The target is a YCII-related domain-containing protein from Luteimonas, possibly just one domain of it: MMSTIGMASLLFLVIYGPGPAWEPGKPTREQPLQQHGSYMLDLHEQGVMREAGGFVDADGGAAVIFAVDERQARSILDTDPAIERGVMSYTLRQWAPLDWTALGERRRARREQEAAGAEHPAPEPAPQD

The starting binder is an antibody Fv, with each chain numbered sequentially: VH: QVHLVQSGAEVKKPGASVKVSCKASGYTLIFVRAHWVRQAPGQRLEWMGWIDFKYDYTRYSQKFQDRVTITRDTSASTAYMELSSLRSEDTAVYYCALTGILLGGHDEIIWGQGTMVTVSS VL: DIVMTQSPDSLAVSLGERATINCKSSQNLLGRYSDYYDLAWYQQKPGQPPKLLFYWASYRASGVPDRFSGSGSGTDFTLTISSLQAEDVAVYYCHQSYSSSQTFGGGTKVEIK

Computed backbone of the complex, before any changes:
């Protein structure tokens, strides 16, 4: 049961970076982000945020969130205390991830059917960009 | 769905303070901000400020920042607006409104019914 | 504070005709993190709280009839009612949330001619 966000949820990639109130020269873990951490945990507990983490090699981090549209996605991000206070900034992309497990299963099933049909099975074409 | 119920009408003398309440009934207020907006008779809407309901963070209108205090009580699901040093020009209807992520729907904003505050000598 | 100037102050339009309401801000309202303007339109009828019509200048709120449209960019924004209905008699406000100190326009009263 989808209890927090609408049934036709889309996925969004979020890239966080420093905002105008970011403390220069300090890494992400030393920024005033305690309320951001609580906000992200609240989003995860409500089924809104699928995963998130800090970059190992740069300031900031990334998250994957569910929303019904871009307006809702931006409302989710703009309600974050770190964004409202300007400690962080973000960019946002809607994305449509492929189900690579299902694609592999379909290719395997087709190869098994072709082998039972006697001709050399041809490999299934890879998905195109 | 979330409903907002505001406290009743008030009559005050100049120099007094007023505290208006706004109770949310329904569910889940963890991703919302409670706004206060007033309207004097025949005048435009005036935004007074908001409070983040969970994190207790506020923003105030530049016009009102010296006289307004917005608070909330999470256990009572209630926001409050207190306006001090009242003048006759503070006679208005005072509205609360919720914005943010209103779980269970796609409502962009929910308004209270308004509270009339009359300031007269 | 960002000044929001609406014109006209009042507007009388025959039923079925077009009503056009303008709003000008003293600063560009393009949001810090997006390609969207922090400009909203509200409708208010006597004795009622305001009702959101548009956010981000041109994005329709839930339940708003198709005869309403919002447009504009930068500092200049327009609300249009393509075919005025009796229930559209109201005062219309623009509103900015770009600044931490938010402001409304002065309102435009729409009446039937």

The site is mostly helical. It spans the target's Q35 to Q46 and E70 to R85, mixing charged and hydrophobic side chains, and reaches a strand at M88 to Y90. Every structure and binding outcome here comes from computation, not experiment.

What happens with heavy I30V and light Y36D? The pair is predicted to be severely damaging. Heavy I30 rested against the target's Q46, while light Y36 hydrogen-bonded to E70 and lay against R74. The candidate cannot be placed reliably, though an aspartate near the target's E70 might be repelled.

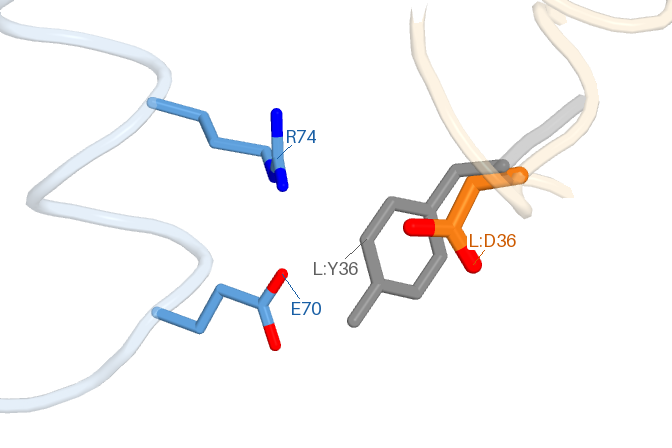
Light Y36D is overlaid on the earlier pose beside target E70 and R74, with the old side chain gray, the new orange and the target blue. These views use one predicted model apiece and draw its polar contacts as dashes; the text counts only contacts that most of the models share.

How do heavy Y57W and H106Y fare? They are predicted to be very damaging. The original residues touched the target's R85 and V68, respectively. Both rings grow, so crowding is possible, but no dependable pose shows it.

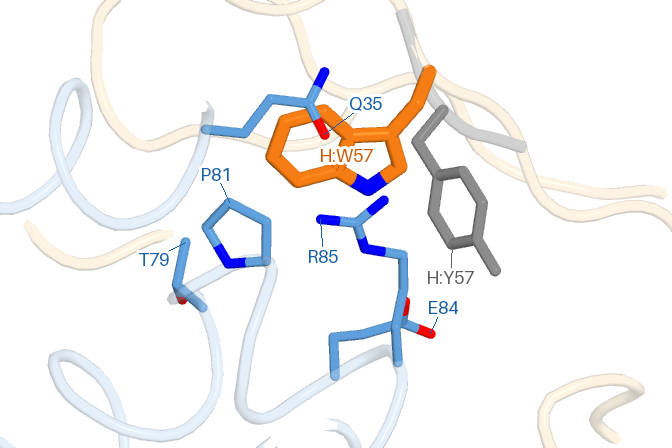
Heavy Y57W is shown with target P81, E84 and R85.

What about heavy K54R with I101N? Strong damage is predicted, and the binding position becomes uncertain. Heavy K54 formed a salt bridge with the target's D42, and heavy I101 packed against I76. Arginine keeps the charge, whereas asparagine makes a hydrophobic contact polar, which may be the costlier change.

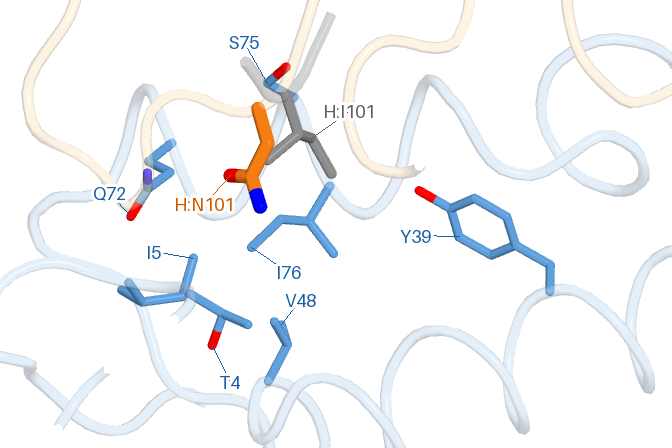
Heavy I101N is overlaid on the earlier pose near target V48, Q72 and I76.

Next, what comes of heavy R59H with light R32F and Y55F? The trio is predicted to be highly damaging and finds no clear placement. Heavy R59 paired with the target's E84, a salt bridge that mostly neutral histidine would struggle to keep. Light Y55, in the framework, leaned on target R71, and light R32 had no lasting contact.

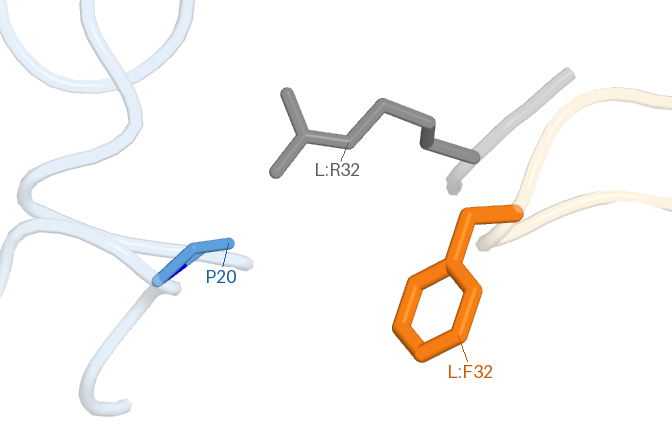
Light R32F is overlaid on the earlier pose near target P20.

Where do heavy F31S, I101L and L103I lead? To a candidate predicted to be badly damaged, with an unresolved pose. Heavy F31 nestled among the target's Y39, D42, L43 and Q46, a surface that serine is probably too small to cover. The subtler replacements alter contacts with target I76 and T4.

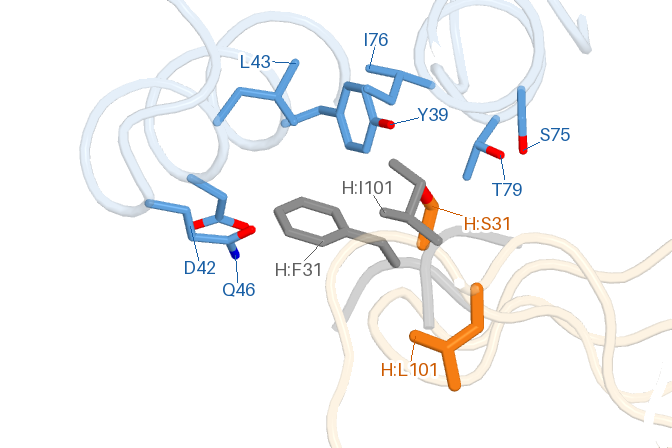
Heavy F31S and I101L appear with target Y39, D42, L43, Q46 and I76.

What is the effect of heavy I101Y and L103P with light Y36K? The combination is predicted to be advantageous, and all three enter the working design. In CDR-H3, heavy Y101 keeps the target's I76 and also reaches V48 and Q72, while P103 gives up target T4. Light K36 turns the hydrogen bond with target E70 into a salt bridge, despite sitting near positive R74.

Heavy R33 and G105 gain hydrogen bonds with target D78 and R71, while heavy I30 and H106 lose their contacts. Broader packing and the new charge pair plausibly help, but their shares cannot be separated.

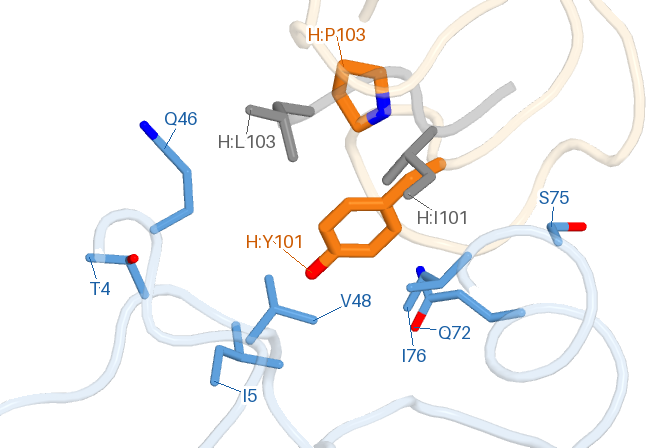
Heavy I101Y and L103P appear with target T4, V48, Q72 and I76.

From this new base, what do heavy R33Y and Y57G with light Y33R do? They are predicted to be deeply damaging, leaving no trustworthy pose. Heavy R33 bonded to the target's backbone at D78 and T79, and heavy Y57 covered P81 and E84. Light Y33 lay across target I83, S89 and Y90. Each replacement changes side-chain character sharply, so any could be responsible.

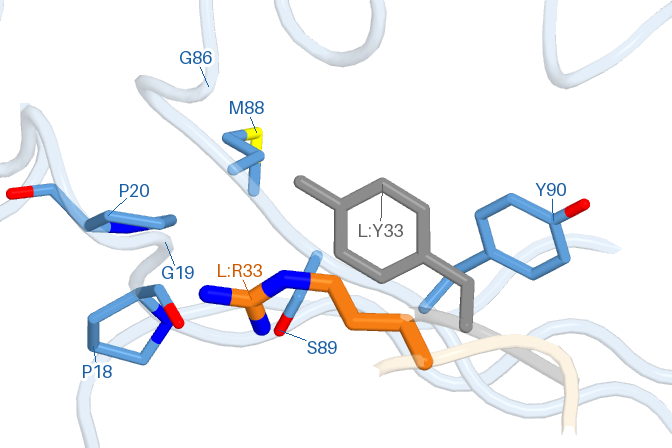
Light Y33R is overlaid on the earlier pose near target M88, S89 and Y90.

And heavy L102V and G105R with light Y33A? Again the set is predicted to be very damaging. Light A33 only grazes the target's Y90, losing the tyrosine's broad packing and the backbone bond to R74, and light S34 loses R74 too. Heavy R105 trades glycine's backbone bond with target R71 for a faint touch on Q72, which heavy V102 no longer brushes. These losses probably add up.

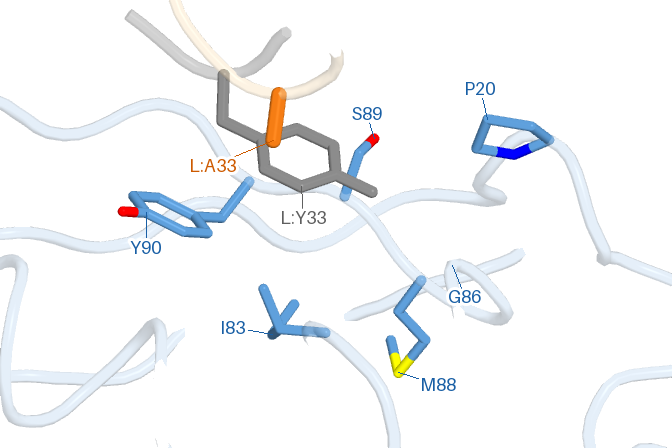
Light Y33A is shown with target I83, S89 and Y90.

What follows from heavy G105S and light K36I? Major damage is predicted, with no settled pose. Isoleucine cannot keep the salt bridge to the target's E70, and serine may disturb the backbone shape that let heavy G105 bond to R71.

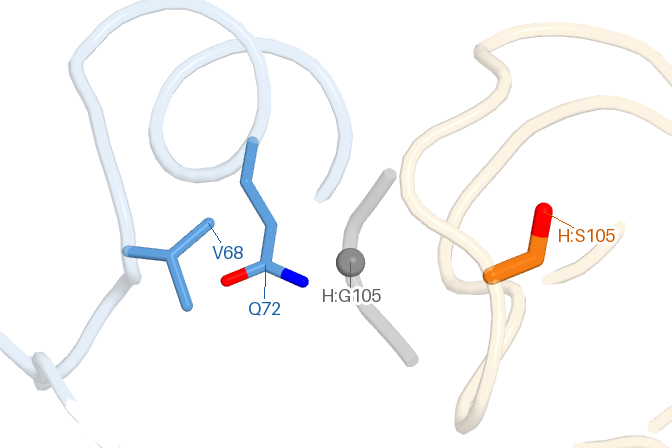
Heavy G105S is overlaid on the earlier pose near target V68 and Q72.

How does CDR-H1 respond to heavy F31L, V32S and R33S? These are predicted to be severely damaging, and the placement is doubtful. Leucine lacks the ring that met the target's Y39 and L43, and serine likely falls short of heavy R33's backbone partners. Heavy V32 only skimmed target T79.

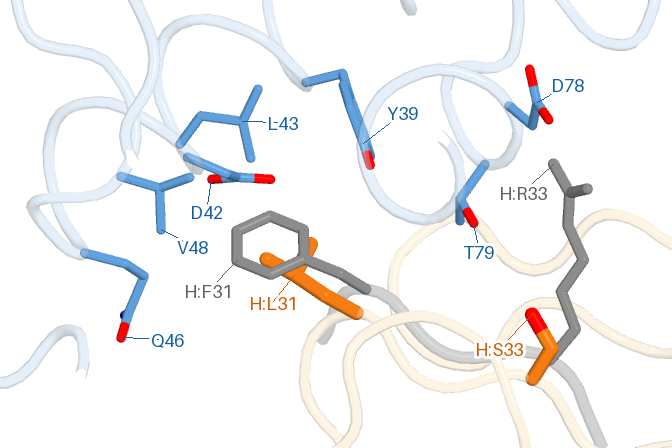
Heavy F31L and R33S are overlaid on the earlier pose near target Y39, L43, D78 and T79.

What of heavy L102F with light W56R? The pair is predicted to be strongly damaging and yields no reliable pose. Heavy L102 had little contact, but light W56 spread over the target's E70, R71 and R74. Arginine there could be repelled by the two target arginines.

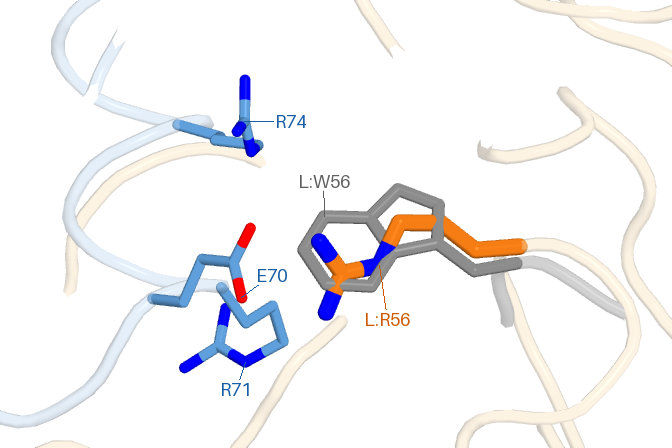
Light W56R is overlaid on the earlier pose beside target E70, R71 and R74.

Suppose the replacements are heavy Y55A and light W56H: what then? The predicted damage is large, and the pose is unclear. Heavy Y55 hydrogen-bonded to the target's S38, Y39 and D42 and packed against P81. Alanine offers neither ring nor hydroxyl, and histidine would cover less of the target's E70, R71 and R74 than tryptophan.

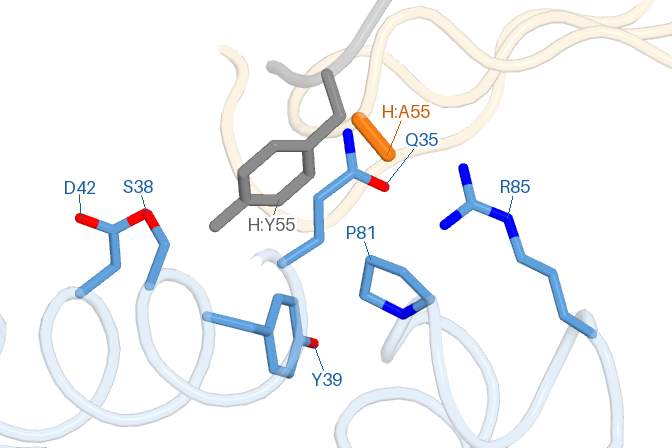
Heavy Y55A is overlaid on the earlier pose among target S38, Y39, D42 and P81.

How do heavy D52N and E108I compare? They are predicted to be advantageous, and both join the working design. Heavy D52 hardly touched the target's T79, whereas N52 hydrogen-bonds to its backbone and to E84. Asparagine can donate these bonds, and may also relieve repulsion from that glutamate.

Heavy I108 still packs against target R71 but surrenders a salt bridge. Heavy R33 shifts from target T79 to a salt bridge with E84, and heavy I30 regains Q46. The contacts point toward heavy N52, though neither replacement is tested alone.

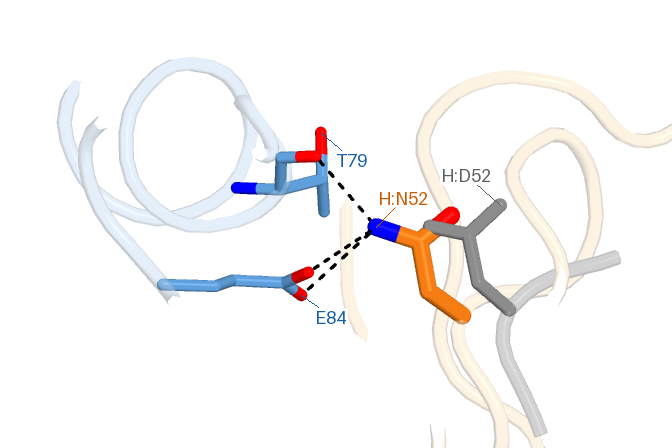
Heavy D52N is shown with target T79 and E84.

What changes with heavy N52S and Y57W? The pair is predicted to be damaging. Heavy S52 loses the bonds to the target's T79 and E84, while heavy W57 meets E84 and R85 just as tyrosine did. Heavy R59 gains a salt bridge to target E84, but heavy Y55 loses S38. Serine's shorter reach is a likely cause.

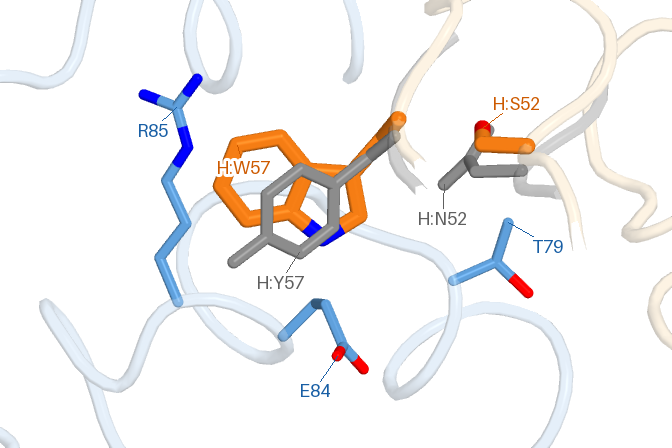
Heavy N52S and Y57W appear with target T79, E84 and R85.

What do heavy D107A and light A61Y bring? They are predicted to be highly damaging. Before and after, heavy position 107 only grazes the target's R71, and light position 61 makes no regular contact. Heavy G105 loses its bond to target R71, perhaps through a loop shift, but the contacts do not explain so large a drop.

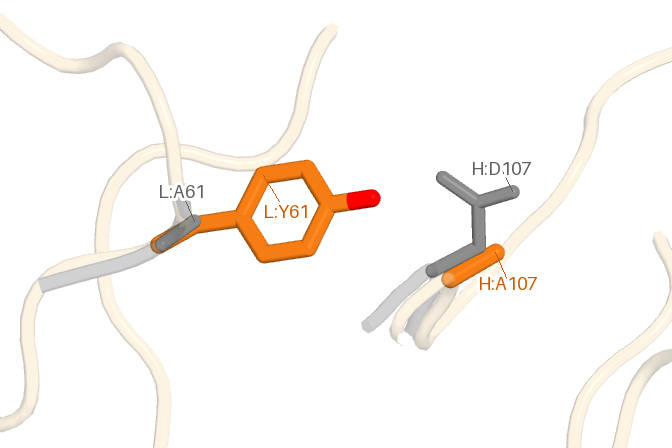
Heavy D107A and light A61Y are shown, with no target residue close enough to draw.

How does heavy K54R do alongside heavy D56A? This candidate is predicted to be damaging. Heavy R54 keeps the salt bridge to the target's D42 and adds a hydrogen bond to S38, while heavy Y55 rearranges its bonds. Heavy position 56 has no steady contact either way, so the contacts leave the decline unexplained.

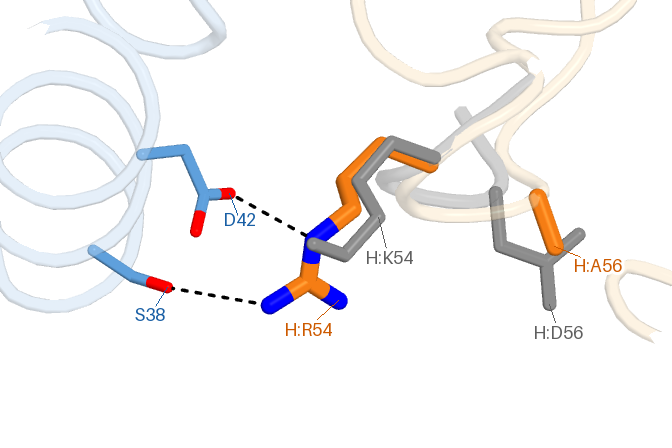
Heavy K54R and D56A appear with target S38 and D42.

The best design therefore carries heavy D52N, I101Y, L103P and E108I with light Y36K. It is predicted to be far better than the start, with moderate confidence in its interface: VH: QVHLVQSGAEVKKPGASVKVSCKASGYTLIFVRAHWVRQAPGQRLEWMGWINFKYDYTRYSQKFQDRVTITRDTSASTAYMELSSLRSEDTAVYYCALTGYLPGGHDIIIWGQGTMVTVSS VL: DIVMTQSPDSLAVSLGERATINCKSSQNLLGRYSDKYDLAWYQQKPGQPPKLLFYWASYRASGVPDRFSGSGSGTDFTLTISSLQAEDVAVYYCHQSYSSSQTFGGGTKVEIK

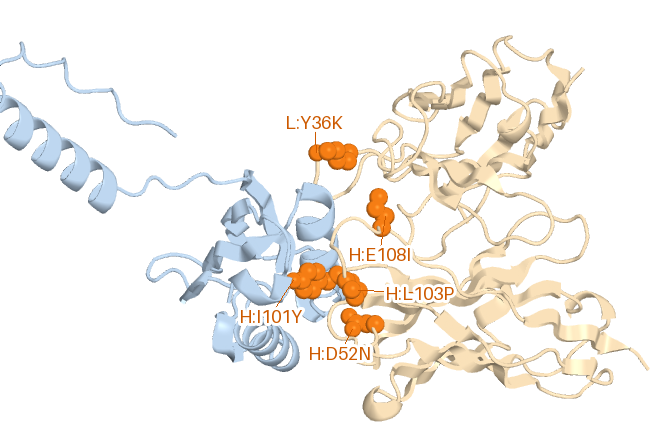
The final complex shows the target in pale blue, the binder in pale orange and the changed side chains as orange spheres.

What does this target want from a binder? The predictions favor broad aromatic contacts: heavy F31 and Y55 on the target's helix around Y39, heavy Y101 against V48, Q72 and I76, light Y33 over I83, S89 and Y90, and light W56 across E70, R71 and R74. They favor positive side chains facing the target's acids, with heavy K54 at D42, heavy R33 at E84 and light K36 at E70. They also favor a neutral hydrogen-bond donor at heavy 52, reaching target T79 and E84, and glycine at heavy 105.

They argue against shrinking those rings, placing acids beside target E70 or E84, and assuming that residues with little contact are free to change. Because every candidate combines replacements, these single-position preferences remain inferences.